User: The target is a calcium-binding protein from Bacteroidota.

Target sequence: MNTKDIEQRIENIIEDKSLNVNSANLKRYLDFIKANIELPHRVTGIESDFTYTEYGNKTPDGDKVFEIVGYEENIEDFSNIFAKVKCTDSNKEIFALQLFEFKSLEASSKEGQILADYSYWIEEYL

Starting nanobody: QVQLVESGGGLVQAGGSLRLSCAASGSSIIVRDMGWYRQAPGKQRELVAAILRSGSREYADSVKGRFTISRDNAKNTVYLQMNSLKPGDTAVYYCNLLRRPKGELVDYWGQGTQVTVSS

The two are predicted to dock like this:
């Protein structure tokens, strides 16, 4: 994994060399996501083996498939982007979950890279 | 860099209450799994309570119903409300924060705060 390439792509999107996670930069990233990822978009959870098994977690499972169907627009309340998702296994409930916890089922796609870069940004800089 | 500062420990009689605080800096707690651990002299450090970034909360069986973990995202602080304290709760209590930089799990720990429960 080449972190210089990842960080350069993030910098280009948010137009801020510091890579600070703040409302303005998150809005730029969210606008980029909306322009480049058509909804609904299929995702699965990013695994966190140690935390999940130790604490009996409720975070998304890597085996379950969700669809992103929207985003929470009030970023200031949450300090990062929340996605509106629904599980594809016949549960029609919509959940608001932190976007950085998901990866695209199309991991090699441009859309997959955008989401993975976002997850990297939040994990490393928030 | 991540720093954790615990406070709120002290001496209390059995049946009493204390509230521990863990002020975090260098990372936002909303995206972190955090927990309280305790260690009594001569014993291994043990999990007391955890609050996951999803908001889910977990407790050791020995404290269920008596202790409550919570957080205040605006103050970047995690709390442990300890009620109905027993002498067996006597320990140094440590705050823990987990990060996964570049996929590797990294633990951060505070200095600890002493809780002493007298008969």
């Amino acid at each position: 994994m080449n972190t210089k390439d990842i960080e350069q792509r993030i910098e280009n999107i948010i137009e801020d060399k510091s890579l600070n996670v703040n409302s303005a930069n998150l809005k730029r990233y969210l606008d980029f996501i909306k322009a480049n990822i058509e909804l609904p978009h299929r995702v699965t959870g990013i695994e966190s083996d140690f935390t999940y098994t130790e604490y009996g977690n409720k975070t998304p499972d890597g085996d379950k498939v969700f669809e992103i169907v929207g985003y929470e627009e009030n970023i200031e309340d949450f300090s990062n982007i929340f996605a509106k998702v629904k599980c594809t296994d016949s549960n029609k409930e919509i959940f608001a979950l932190q976007l950085f916890e998901f990866k695209s089922l199309e991991a090699s796609s441009k859309e997959g890279q955008i989401l993975a870069d976002y997850s990297y940004w939040i994990e490393e800089y928030l | 860099q991540v720093q954790l500062v615990e406070s709120g420990g002290g001496l209390v009689q059995a049946g009493g209450s204390l509230r521990l605080s863990c002020a975090a800096s260098g990372s936002s707690i909303i995206v972190r799994d955090m927990g309280w651990y305790r260690q009594a002299p001569g014993k291994q450090r043990e999990l007391v309570a955890a609050i996951l970034r999803s908001g889910s909360r977990e407790y050791a069986d020995s404290v269920k119903g008596r202790f409550t973990i919570s957080r205040d995202n605006a103050k970047n602080t995690v709390y442990l409300q300890m009620n109905s304290l027993k002498p067996g709760d006597t320990a140094v209590y440590y705050c823990n924060l987990l990060r996964r930089p570049k996929g590797e799990l990294v633990d951060y720990w505070g200095q600890g705060t002493q809780v002493t429960v007298s008969s």

All structures and binding outcomes here are computed predictions, not measurements.

The first trial makes R99K, P101I and D107E in the binder's CDR3. Arg99 hydrogen-bonds to the backbone of target Glu123 and forms a salt bridge with target Glu124. Pro101 grazes both, and Asp107 has no steady contact. What happens?

Expert: The combination is predicted to be beneficial and becomes the reference. Lys99 and Ile101 only brush the target, and Glu107 makes no lasting contact. The pose shifts: binder Arg53 loses its salt bridge to target Glu101, and binder Arg100 its bond to target Glu123, while binder Asp33 and Leu47 engage target Phe50 and binder Tyr37 bonds to target Glu54. This repositioning may explain the gain, but no single mutation can be credited.

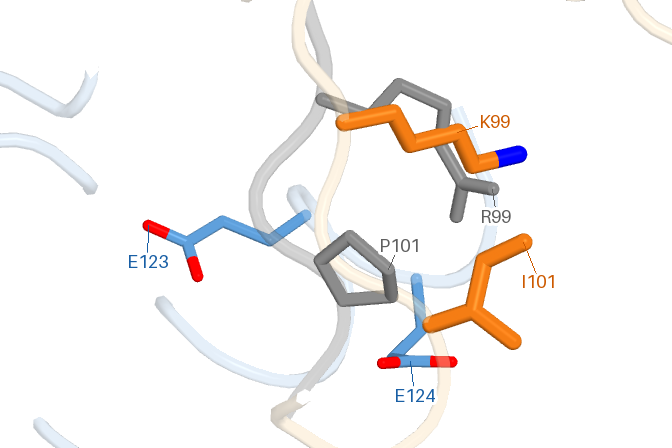
R99K and P101I beside target Glu123 and Glu124, with old side chains gray, new ones orange and target residues blue. The close-ups each come from a single predicted structure, whose polar contacts are dashed; the text goes by what most predictions agree on, which may be fewer bonds.

User: What about K99P, given that binder Lys99 only brushes target Glu123 and Glu124?

Expert: It scores far below the reference, and no reliable pose emerges. Proline restricts the backbone and may distort CDR3.

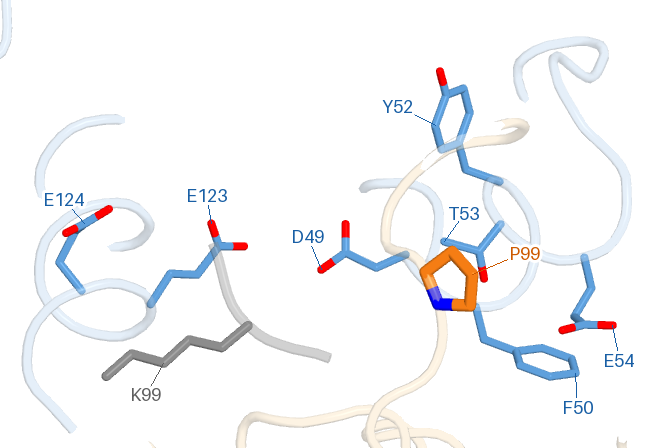
K99P overlaid on the reference pose, near target Asp49, Glu123 and Glu124.

User: In CDR3, Leu105 rests against target Asp49. How does L105D fare?

Expert: It is predicted to weaken binding greatly. Asp105 hardly reaches Asp49, the pose moves, and binder Asp33 loses its bonds to the target backbone. Repulsion between the carboxylates is a likely cause.

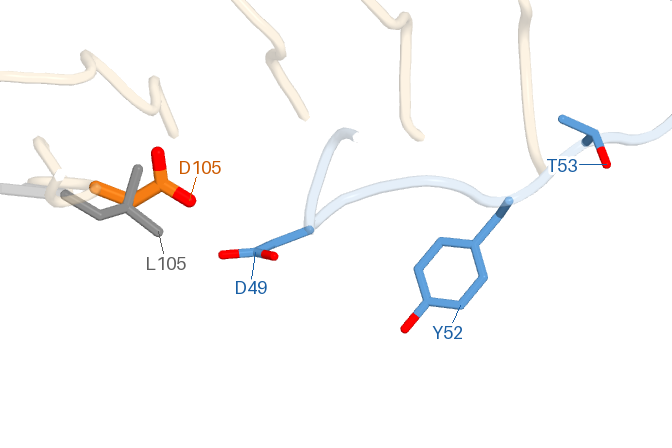
L105D near target Asp49, Tyr52 and Thr53.

User: Suppose the binder takes S27E, S54F and L105W. Ser27 in CDR1 skims target Leu126, Ser54 in CDR2 skims target Glu101, and Leu105 contacts target Asp49.

Expert: Together they are predicted to be strongly deleterious. The binder cannot be placed with confidence, so contacts offer no explanation and the mutations' effects cannot be separated.

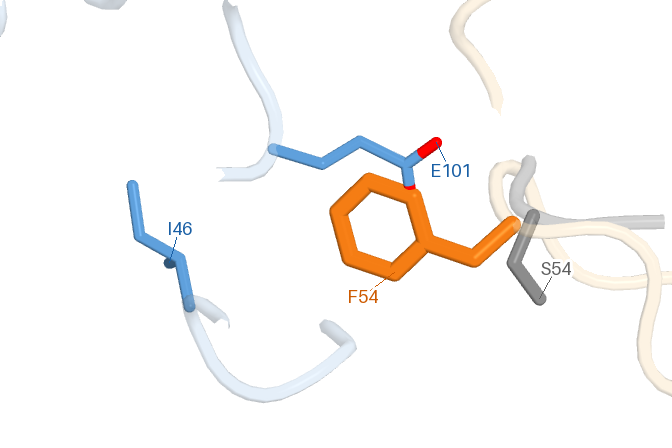
S54F overlaid on the reference pose, beside target Ile46 and Glu101.

User: And D33Y, S54P and R100K? Asp33 in CDR1 hydrogen-bonds to target Ser48 and the backbone of Asp49 and Phe50. Binder Ser54 lightly touches target Glu101, and Arg100 in CDR3 forms a salt bridge with target Asp49.

Expert: This variant scores far below the reference and has no dependable pose. Tyrosine may be too large for Asp33's hydrogen-bond network, though either accompanying mutation could contribute.

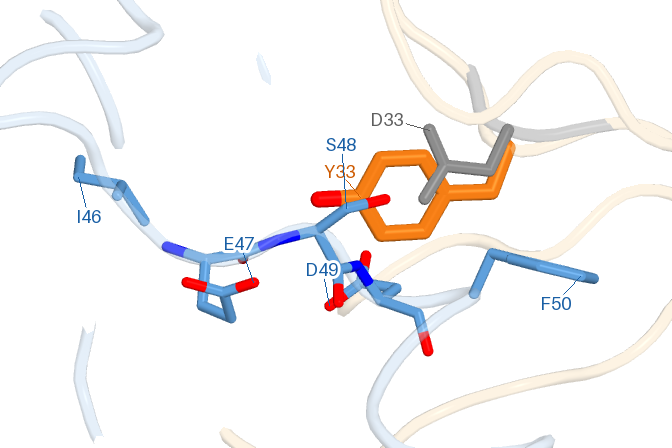
D33Y overlaid on the reference pose, with target Ser48, Asp49 and Phe50.

User: Leu98 in CDR3 lies against target Asp49 and Phe50. What does L98N do?

Expert: The variant is predicted to bind more weakly. Asn98 holds no steady contact, and binder Glu58 also leaves target Phe50. A polar amide probably covers that aromatic ring less well than leucine.

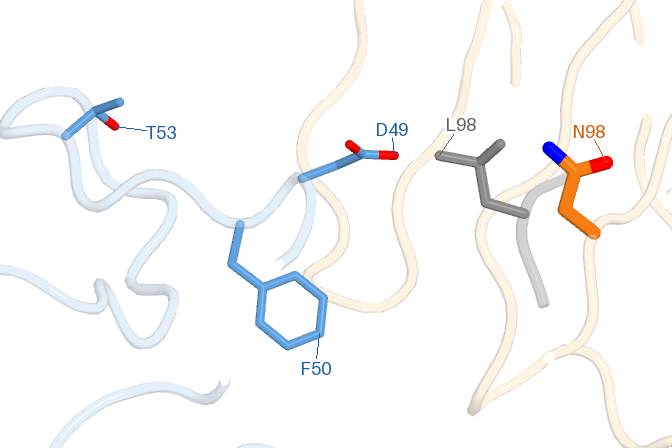
L98N near target Asp49, Phe50 and Thr53.

User: Ala50 in CDR2 also touches target Phe50. How about A50P?

Expert: It is predicted to be deleterious. Pro50 keeps the contact, and binder Leu47 and Arg53 gain interactions, but binder Tyr37 loses its bond to target Glu54 and binder Glu58 leaves target Phe50. Proline may strain the strand leading into CDR2.

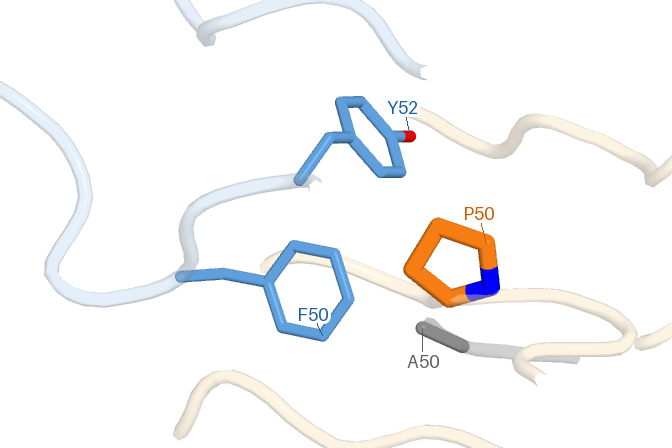
A50P beside target Phe50 and Tyr52.

User: Ser28 in CDR1 sits against target Leu126, their backbones hydrogen-bonded. What follows from S28L?

Expert: It is predicted to strengthen binding and is carried into the new reference. Leu28 keeps both interactions. In the framework, Tyr37 gives up its bond to target Glu54 and joins Leu47 against target Tyr55, to which the backbone of binder Arg45 now bonds. Better hydrophobic contact with Leu126 may help, as may these distant adjustments.

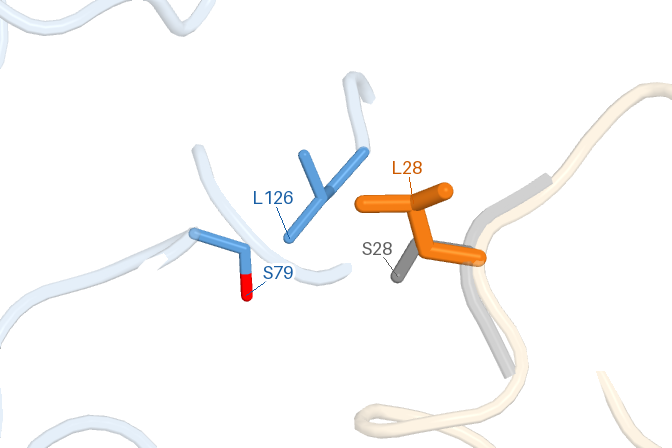
S28L beside target Ser79 and Leu126.

User: Consider L28W, E58D and G103Q. Binder Leu28 holds target Leu126, Glu58 in CDR2 leans on target Phe50, and Gly103 in CDR3 grazes target Glu124.

Expert: The set scores far below the reference. Trp28 retains Leu126 and adds target Phe78, but Asp58 merely brushes target Asn57, and Gln103 has no stable partner. The pose shifts, shedding contacts with target Tyr55. Either added bulk at 28 or shorter reach at 58 could matter, and neither is isolated.

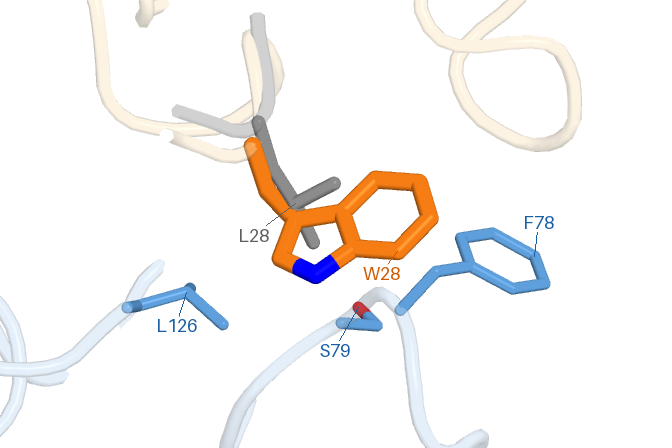
L28W near target Phe78, Ser79 and Leu126.

User: Val31 in CDR1 nestles among target Phe100, Ile122 and Leu126. What of V31T?

Expert: Much weaker binding is predicted. Thr31 keeps only Phe100, and binder Leu28 loses its backbone bond to target Leu126. Threonine resembles valine in shape, so the likely cost is placing a hydroxyl in a hydrophobic pocket.

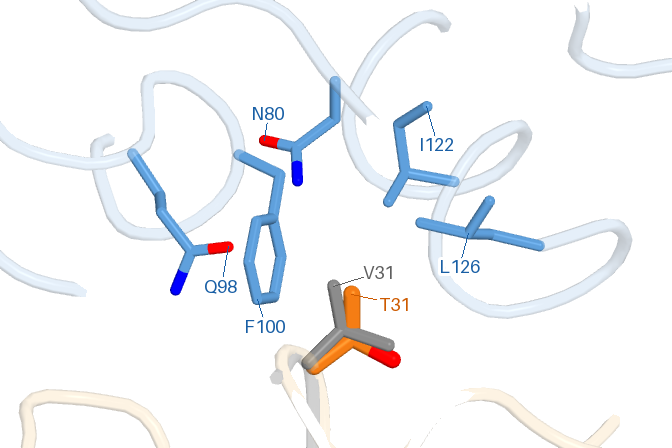
V31T among target Phe100, Ile122 and Leu126.

User: Binder Ser54 scarcely meets target Glu101. Does S54D matter?

Expert: It is predicted to be strongly deleterious. Asp54 still scarcely meets Glu101, but its neighbour Arg53 loses a bond to the backbone of target Ile46, among other losses. Bringing a negative charge near Glu101 probably unsettles CDR2.

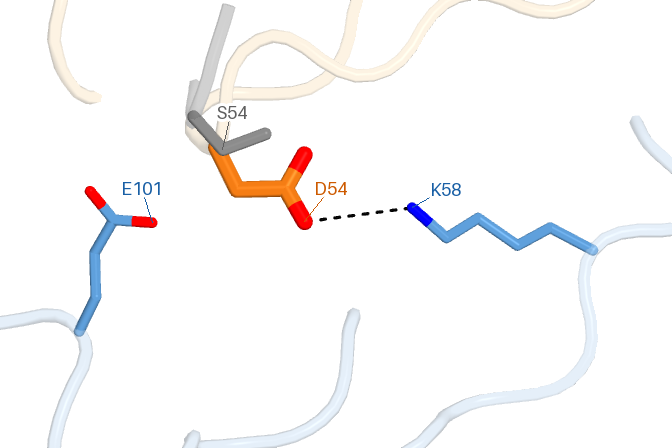
S54D near target Lys58 and Glu101.

User: The backbone of Ile30 in CDR1 hydrogen-bonds to target Gln98. What happens with I30P?

Expert: It scores far below the reference, with no trustworthy pose. Proline lacks an amide hydrogen, so it may remove that bond or bend the loop.

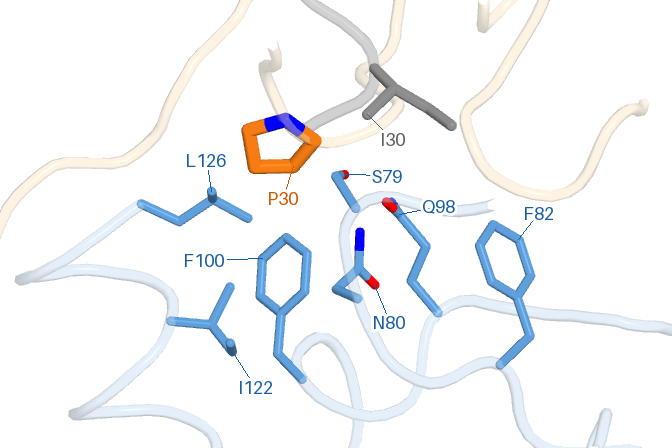
I30P near target Phe82, Gln98 and Phe100.

User: What about R100K alone? Binder Arg100 lies against target Asp49 and forms a salt bridge with it.

Expert: This mutation is predicted to weaken binding sharply. Lys100 preserves both interactions, so local contacts do not explain the drop. Elsewhere, binder Leu98 leaves target Asp49 and binder Tyr37 and Arg45 release target Tyr55, suggesting that arginine's broad guanidinium group helps position the binder.

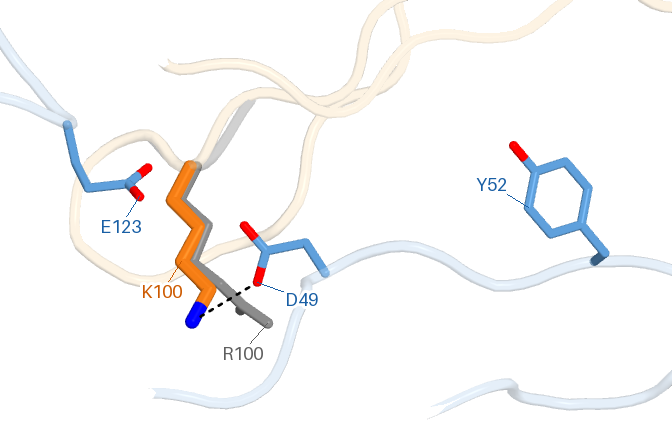
R100K near target Asp49, Tyr52 and Glu123.

User: Leu52 in CDR2 presses on target Phe50. How does L52F compare?

Expert: It scores far below the reference. Phe52 still meets Phe50, but binder Arg53 loses target Ile46, and binder Tyr37 and Arg45 lose target Tyr55. The larger ring may push the surrounding surfaces apart.

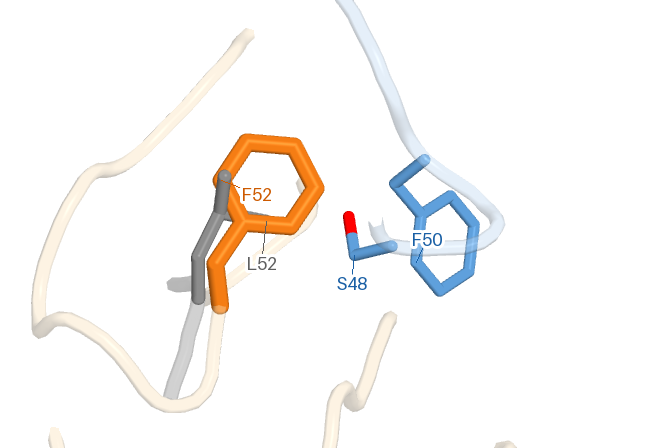
L52F beside target Ser48 and Phe50.

User: Take I30R, R53Y and L98I. The backbones of binder Ile30 and Arg53 bond to target Gln98. Arg53 also bonds to target Ile46 and lies along target Phe100 and Glu101, while binder Leu98 contacts target Asp49, Phe50 and Thr53.

Expert: The variant is predicted to bind far more weakly, and its placement is uncertain. Losing Arg53's side-chain interactions is plausible as a cause, but so are the new charge at 30 and the altered branching at 98.

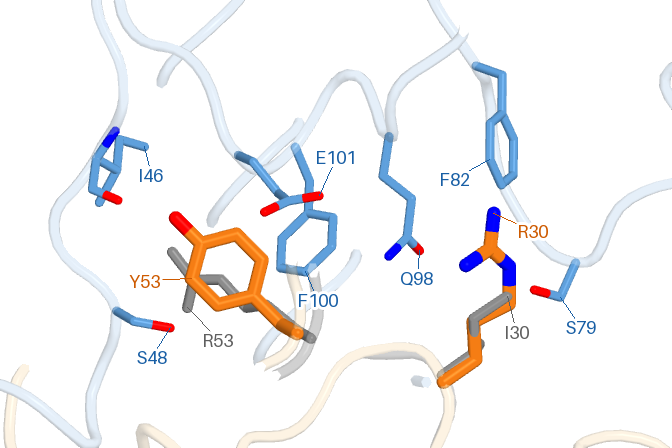
R53Y and I30R overlaid on the reference pose, near target Ile46, Gln98, Phe100 and Glu101.

User: Which design comes out best, and what does this target want?

Expert: The best carries S28L, R99K, P101I and D107E. It scores far above the starting nanobody, with a confidently predicted interface.

Its sequence: QVQLVESGGGLVQAGGSLRLSCAASGSLIIVRDMGWYRQAPGKQRELVAAILRSGSREYADSVKGRFTISRDNAKNTVYLQMNSLKPGDTAVYYCNLLKRIKGELVEYWGQGTQVTVSS

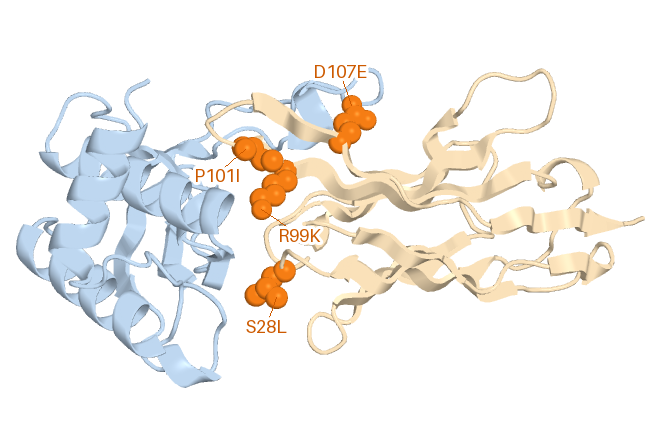
The final complex, with the target pale blue, the binder pale orange and mutated side chains as orange spheres.

The predictions favor hydrophobic CDR1 side chains: Leu28 against target Leu126, and Val31 among target Phe100, Ile122 and Leu126. Around target Asp49 and Phe50, they favor the binder's hydrogen-bonding Asp33, salt-bridging Arg100 and aliphatic Ala50, Leu52, Leu98 and Leu105. The best design also sets framework Tyr37, Arg45 and Leu47 against target Tyr55, and uses long basic side chains, with binder Arg53 reaching target Ile46 and binder Lys102 pairing with target Glu7.

They disfavor proline at binder positions 30, 50 and 99, aspartate at 54 and 105 near the target's acidic residues, polar replacements at 31 and 98, and a larger ring at 52. Even lysine in place of Arg100 is predicted to weaken binding greatly, so matching the charge is not enough there.